# Nanobody variants against the TrpR-like protein YerC/YecD

An arginine projects from a helix of YerC/YecD, a TrpR-like protein from Eubacteriales, at the place where a nanobody's CDR1 and CDR2 loops meet it. Nearby, CDR3 lies across a patch of alanine and leucine residues and reaches the target's C-terminal tail. All structures and binding changes described here are computer predictions, and none is a measurement.

Target sequence: MSRIKVKRSEEMDALFQAILTLKDLDECYAFFSDLLTVQEVSAIAQRMQVARLLAEGNTYESIRRQVPVSSSTITRINTELRYGSGGYQMVLERIYPNQTPSQPSE

Starting nanobody: QWQLVESGGGLVQAGGSLRLSCTASGFNFDLARLGWYRQTAGNEREWVAFIDSRGSTKYADSVKGRFTISRDNAKNTVYLQMNSLKPEDTAVYYCAAQGLFNRDKYHWGQGTPVTVSS

Backbone model:
């Protein structure tokens, strides 16, 4: 069951349409530098890092050694990976594609 | 380091049932993608069953309707309930795990032998 928490609106659609126009990393750095504070961008990037490490199978202890986050923050991201909208997994699979297995296991 | 330990294998008569267990440690079991494979001498490991982090399951055609994979995240354990066993199910059964998105890196248990006599 999908758990999309962001309410659809004209304003949200406009934001996501703007994001969809970005063509490369240079454009992402430019747009998000204008849109957000350095602290906000860094926090978002940290969430992506934790999500990646969880998806790779790292334990909470291993993640805390690599990233300055609390166990409660890791738990919240783990819950979204497991029960959320599928948004983390969808994007992470696109960024870090795996080799096709010799037998189907998915 | 990822550890997987299978148990529950043995000798069973055709038509019988057997439940395999695989206890895991050293990784985030909650998000792991888990499976059972089997292998006969001289052959590659054959996929049997799969369960994802949300509990969605898939089965090889040869075992559909007879085998059930399940997981208990509180016990870090994945199970294979094998019913209506046939001599063709005789094999060494392996537990397998991978992370949520790194699908090319399987971690394997030592295997548990299952023999189905006619």
């Amino acid at each position: 069951m999908s758990r999309i928490k962001v309410k659809r609106s004209e304003e949200m659609d406009a934001l996501f349409q703007a994001i969809l126009t970005l063509k490369d990393l240079d454009e992402c750095y430019a747009f998000f530098s204008d849109l957000l504070t350095v602290q906000e961008v860094s926090a978002i990037a940290q969430r992506m890092q934790v999500a990646r490490l969880l998806a790779e199978g790292n334990t909470y202890e291993s993640i805390r050694r690599q990233v300055p986050v609390s166990s409660s923050t890791i738990t919240r991201i783990n819950t979204e990976l497991r029960y959320g909208s599928g948004g983390y997994q969808m994007v992470l699979e696109r960024i870090y594609p795996n080799q096709t297995p010799s037998q189907p296991s998915e | 380091q990822w550890q997987l330990v299978e148990s529950g294998g043995g000798l069973v008569q055709a038509g019988g049932s057997l439940r395999l267990s695989c206890t895991a440690s050293g990784f985030n079991f909650d998000l792991a993608r888990l499976g059972w494979y089997r292998q006969t001498a001289g052959n590659e490991r054959e996929w049997v069953a799969f369960i994802d982090s949300r509990g969605s399951t898939k089965y090889a055609d040869s075992v559909k309707g007879r085998f059930t994979i399940s997981r208990d995240n509180a016990k870090n354990t994945v199970y294979l309930q094998m019913n209506s066993l046939k001599p063709e199910d005789t094999a060494v059964y392996y537990c397998a795990a991978q992370g949520l998105f790194n699908r090319d890196k399987y971690h394997w248990g030592q295997g548990t032998p299952v023999t189905v006599s006619s």

Residues are numbered sequentially along each chain, without an antibody numbering scheme. Each trial mutates the current lead, initially the starting nanobody, and is compared with it.

## Trial 1: L31I

Binder L31, in CDR1, nestles among target L54, N78, L81 and the helix arginine, R82. Changing it to isoleucine is predicted to be deleterious. The variant cannot be placed reliably on the target. Isoleucine branches closer to the backbone than leucine, so it may fit this spot poorly despite being similarly hydrophobic.

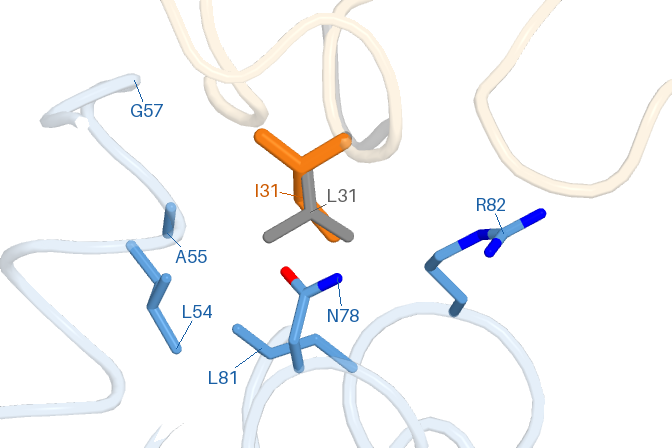
L31I beside target L54, N78, L81 and R82, with the old side chain gray, the new one orange and target residues blue. Dashes in these pictures mark polar contacts in a single prediction; the description keeps to bonds found in a majority of the models.

## Trial 2: G99A+D104N

In CDR3, G99 grazes target A55 and E56, while D104 hardly reaches target Q99. The double mutant scores above the start and becomes the current lead. A99 now rests against target E56, and N104 against target Q99. Alanine may steady the loop while adding a little contact surface, and asparagine removes a charge, but their contributions cannot be separated here.

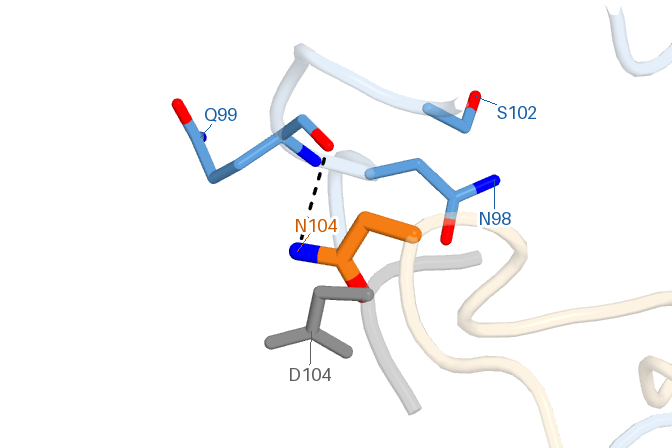
D104N beside target N98, Q99 and S102.

## Trial 3: S53R+N102S

S53 in CDR2 and N102 in CDR3 make backbone hydrogen bonds to target R82 and N98, respectively. Mutating both is predicted to be neutral, so the current lead stays. R53 hydrogen-bonds to target Q89 and the L81 backbone, and S102 pairs with the backbone of target Q99. Packing appears at target P101, but binder N104 loses its contact, so gains and losses may cancel.

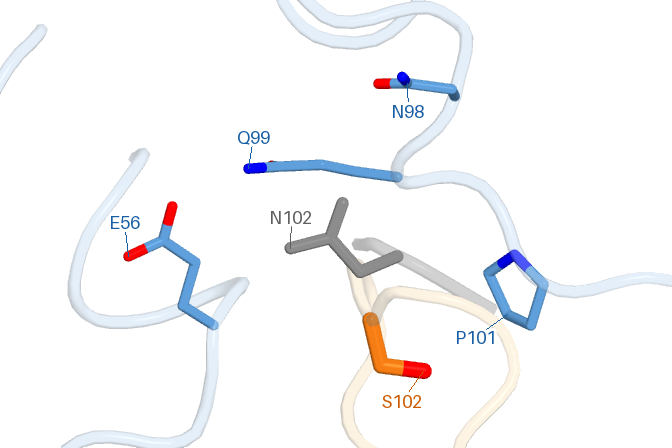
N102S beside target E56, N98, Q99 and P101.

## Trial 4: N102L

Binder N102, with its backbone bond to target N98, now changes alone. The variant scores level with the current lead and is not kept. Leucine leans on target E56 while the hydrogen bond disappears, apparently an even trade.

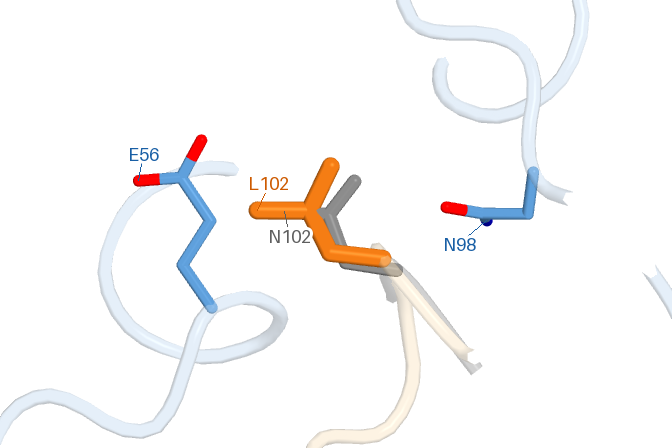
N102L beside target E56 and N98.

## Trial 5: S53H+A99G

Histidine replaces the serine bonded to target R82, and A99, which touches target E56, reverts to glycine. The predicted effect is neutral, and neither mutation is retained. H53 bonds to the backbone of target L81 and lies against R82, which also gains a salt bridge with binder D30. These additions may offset the packing lost at binder positions 99 and 104.

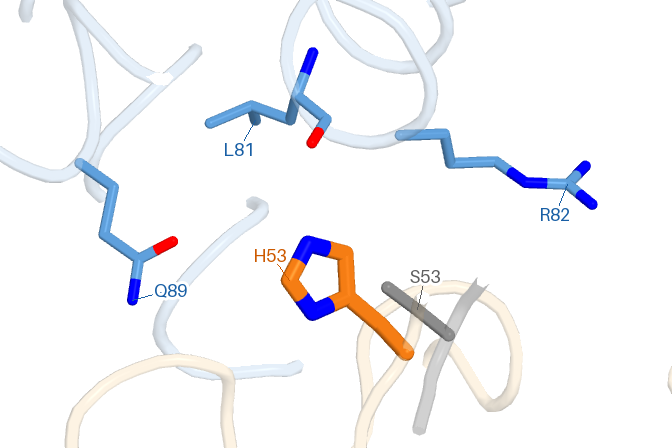
S53H beside target L81, R82 and Q89.

## Trial 6: N28E+N104H

N28 in CDR1 sits against target G57, pairs with its backbone and hydrogen-bonds to target N78. Binder N104 touches target Q99. This combination scores far below the current lead, and no dependable binding geometry emerges. A longer, charged glutamate plausibly disrupts the close polar fit at position 28, although N104H may share the blame.

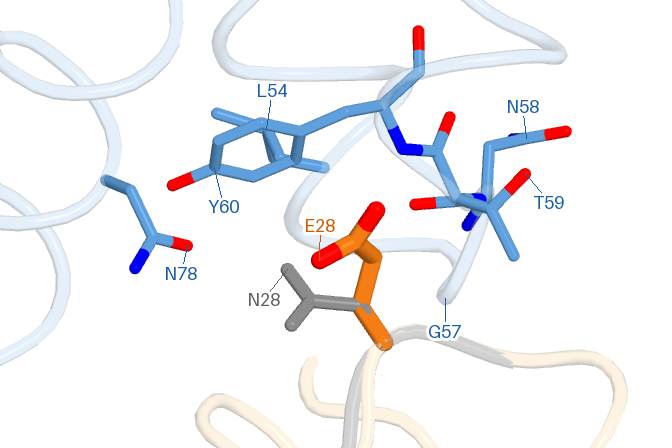
N28E laid onto the earlier design's pose, near target G57, T59 and N78.

## Trial 7: L31I+L100M

Binder L31 contacts target L54, N78, L81 and R82. L100 in CDR3 pairs with the backbone of target A55 and touches A55, L81 and Q89. Replacing both leucines is predicted to be deleterious. M100 preserves the old contacts, whereas I31 gains target A55 but loses N78 and L81. Since L31I also scores lower alone, it is the likelier cause.

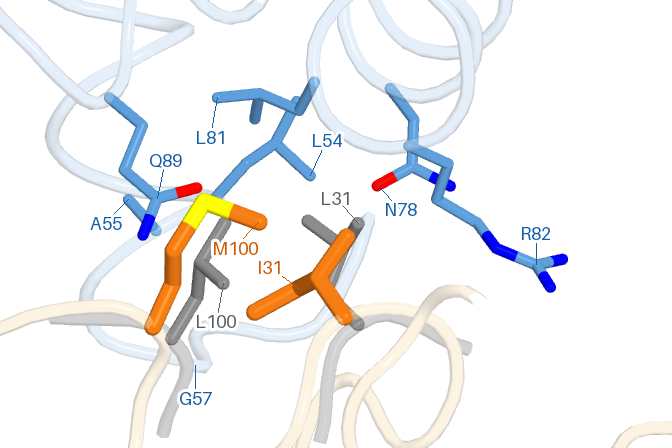
L31I+L100M beside target L54, A55, L81, R82 and Q89.

## Trial 8: F27H

F27 in CDR1 only brushes target G57 and T59. Histidine here is predicted to be strongly deleterious, and the variant's placement is uncertain. Such slight contacts do not explain the loss. The hydrophobic phenyl ring may instead support the shape of CDR1, positioning binder N28 and L31.

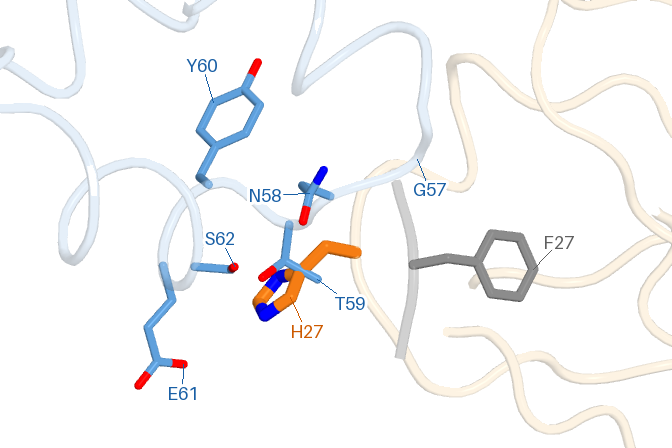
F27H superimposed on the earlier design's pose, near target G57 and T59.

## Trial 9: D30V

Binder D30 lies at the edge of contact with target N78 and R82. The valine variant scores far below the current lead and has no trustworthy pose. Aspartate can form a salt bridge with target R82, as in trial 5, so a hydrophobic replacement probably sacrifices a useful charge match.

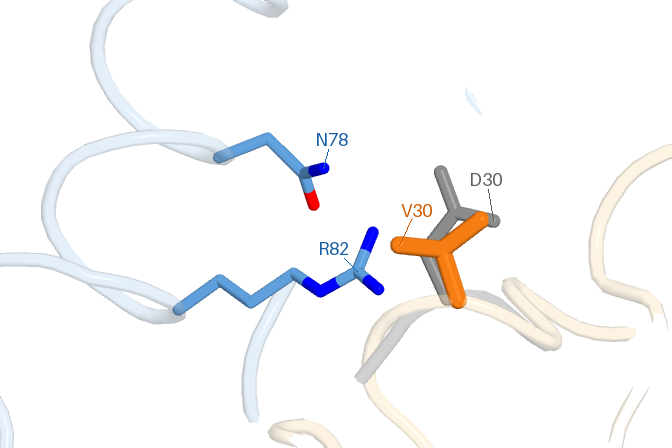
D30V laid onto the earlier design's pose, near target N78 and R82.

## Trial 10: S53E

Glutamate replaces binder S53, whose backbone bonds to target R82. The mutation is predicted to be neutral and is not carried forward. The same bond persists, as it needs no particular side chain, and the new acid forms no salt bridge with the arginine.

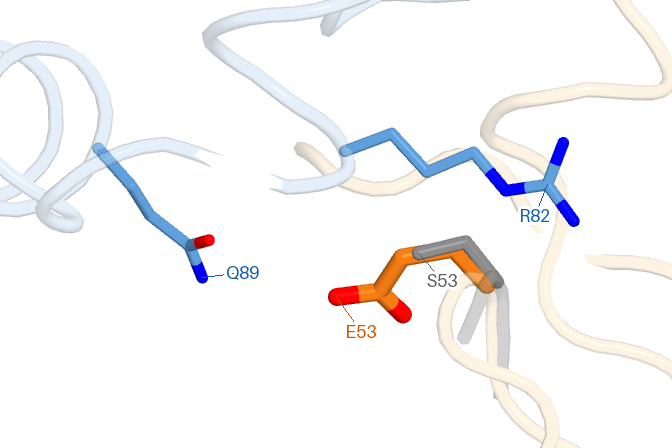
S53E beside target R82 and Q89.

## Trial 11: S53R+K58Q

Both mutations fall in CDR2, where S53 bonds to target R82 and K58 touches the target's terminal E106. The variant scores about the same as the current lead, which stands. R53 again reaches target Q89 and the L81 backbone, while Q58 has no stable partner and binder N104 slips off target Q99. Once more, arginine's extra bonds come with no net gain.

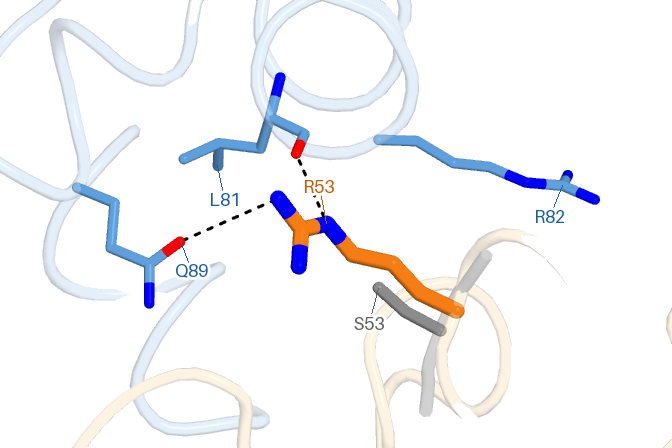
S53R beside target L81, R82 and Q89.

## Trial 12: S53Q+L100W

Glutamine replaces the serine at target R82, and tryptophan replaces the leucine against target A55, L81 and Q89. Together they score below the current lead. Q53 only skims target R82 and Q89, W100 keeps the leucine's partners, and binder N104 loses its packing, though D30 gains its salt bridge. The bulky indole may strain the fit, but neither mutation is tested alone.

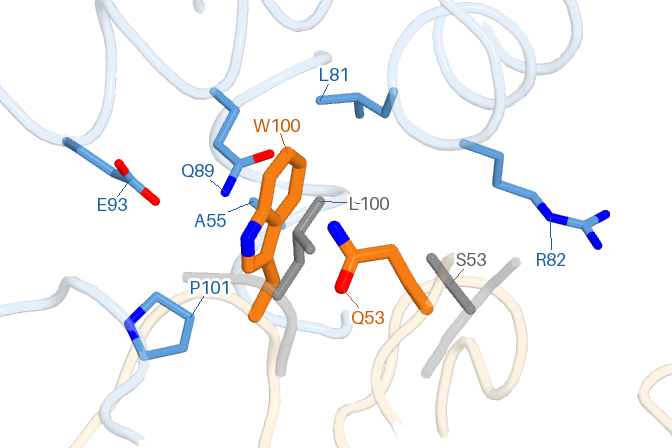
S53Q+L100W beside target A55, L81, R82 and Q89.

## Trial 13: R33D+A99G

R33 in CDR1 makes glancing contact with target S105, and binder A99 rests on target E56. The pair is predicted to be strongly deleterious, leaving no reliable model of the complex. A99G is tolerated alongside S53H in trial 5, so suspicion falls on the charge reversal. Aspartate might repel the target's acidic C-terminus or disturb the binder's own loops.

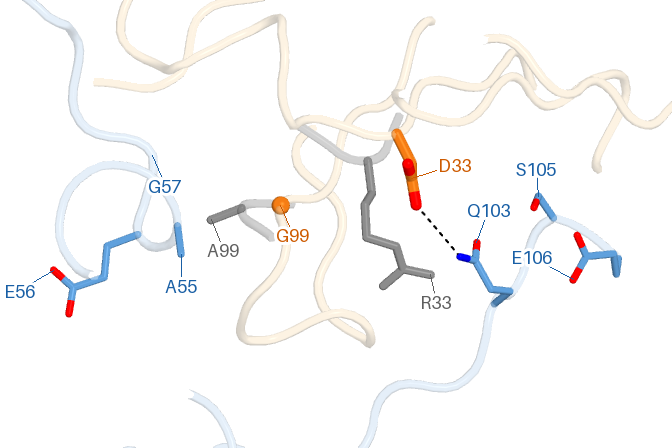
R33D+A99G beside target A55, E56, S105 and E106.

## Trial 14: F101I

In the current lead, F101 of CDR3 pairs with the backbone of target A55 and lies against A55, E56, L92 and Y96. Isoleucine is predicted to be beneficial, and this variant becomes the current lead. I101 keeps the same partners, so a smaller aliphatic group may simply fit them better. Elsewhere, binder D30 gains a salt bridge with target R82, while binder L31 loses target N78 and binder S53 loses its hydrogen bond.

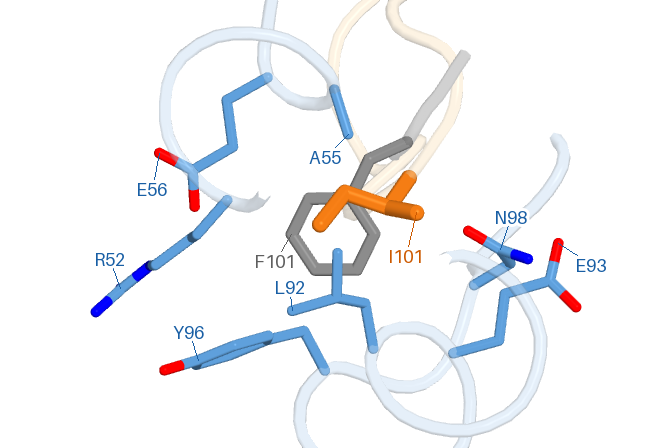
F101I beside target A55, E56, L92 and Y96.

## Trial 15: F27S+Y106K

Binder F27 lightly touches target G57 and T59, and Y106 in CDR3 just reaches target Q103. Replacing both rings gives a variant that scores far below the current lead. S27 remains marginal, K106 grazes target S105 and E106, and binder D30 stops packing against target R82. As with F27H, lost support for CDR1 is a plausible cause, though the lysine may contribute.

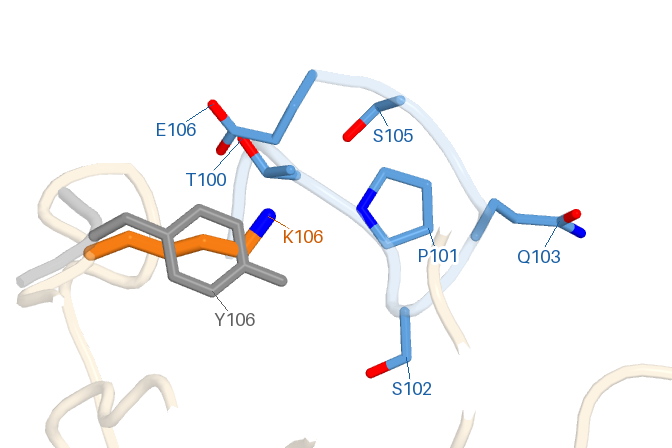
Y106K beside target Q103, S105 and E106.

## Trial 16: S53H+Y106L

Binder S53 now has no consistent target contact, and Y106 only skirts target Q103. This pair scores above the current lead and takes its place. H53 bonds to the backbone of target L81, and L106 settles against target Q103. Binder R33 and F50 also engage Q103, and binder K58 meets target S105. Leucine may let the tail sit closer, but the gain belongs to the pair.

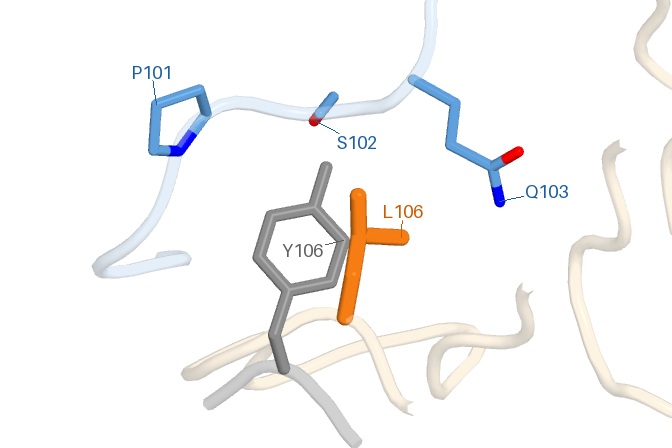
Y106L beside target P101, S102 and Q103.

## Trial 17: F27I+G35S

In CDR1, F27 borders target G57 and T59, while the G35 backbone bonds to target Q103. The combination is predicted to be deleterious. I27 remains peripheral and S35 loses the bond, while binder R33, K58 and Q98 also lose contacts with the tail. A side chain at position 35 may crowd out target Q103, although removing the phenyl ring could matter too.

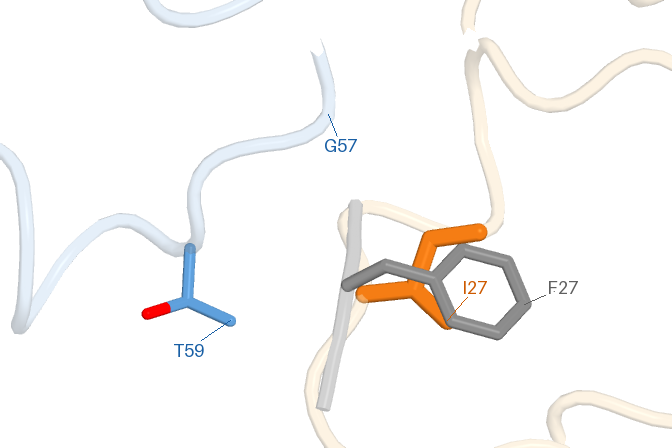
F27I beside target G57 and T59.

## Trial 18: R54T

R54 in CDR2 hydrogen-bonds to the backbone of target G84. Threonine is predicted to be neutral, leaving the current lead in place. T54 finds no lasting partner, and binder R33, F50 and H53 lose contacts as well. The contacts do not explain the unchanged result, though it suggests that these interactions are dispensable.

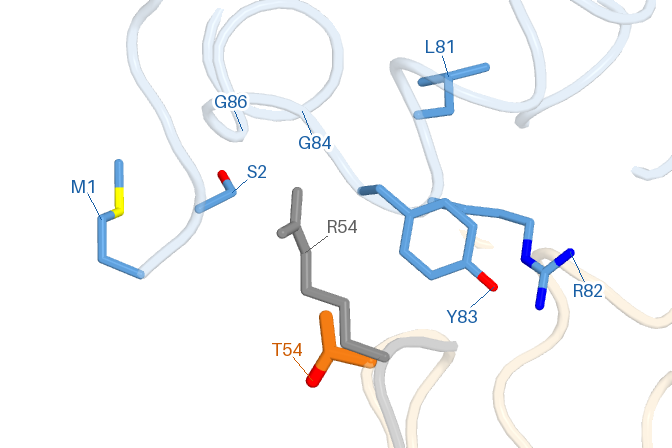
R54T beside target R82, Y83 and G84.

## The resulting design

The best design is the trial 16 variant, which carries S53H+G99A+F101I+D104N+Y106L. It scores far above the start, and its interface is predicted with confidence.

Final sequence: QWQLVESGGGLVQAGGSLRLSCTASGFNFDLARLGWYRQTAGNEREWVAFIDHRGSTKYADSVKGRFTISRDNAKNTVYLQMNSLKPEDTAVYYCAAQALINRNKLHWGQGTPVTVSS

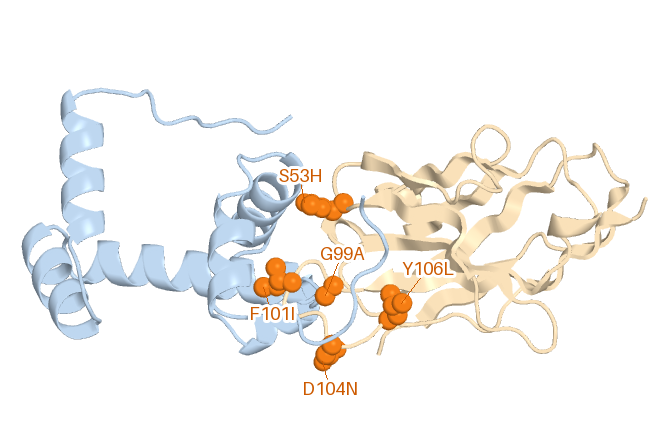
The whole final complex, with the target pale blue, the binder pale orange and side chains that differ from the start as orange spheres.

## What this target wants from a binder

The predictions favor a CDR1 with a short amide at N28 for target G57 and N78, an acid at D30 for target R82, and leucine at position 31 against target L54 and L81. They also favor keeping binder F27 and probably R33, although neither side chain makes much contact.

In CDR3, they favor medium-sized aliphatic side chains at L100 and I101, whose backbones both bond to target A55, with A99 and N104 alongside. The target's tail, especially Q103, appears best accommodated by glycine at binder position 35 and leucine at 106, though that evidence comes from paired mutations.

Binder positions 53, 54 and 102 look the most permissive, and extra hydrogen bonds at 53 do not reliably improve predicted binding. The changes to avoid are isoleucine at 31, valine at 30 and loss of the phenyl ring at 27. On weaker evidence, the predictions also disfavor acids at 28 or 33, serine at 35 and tryptophan at 100.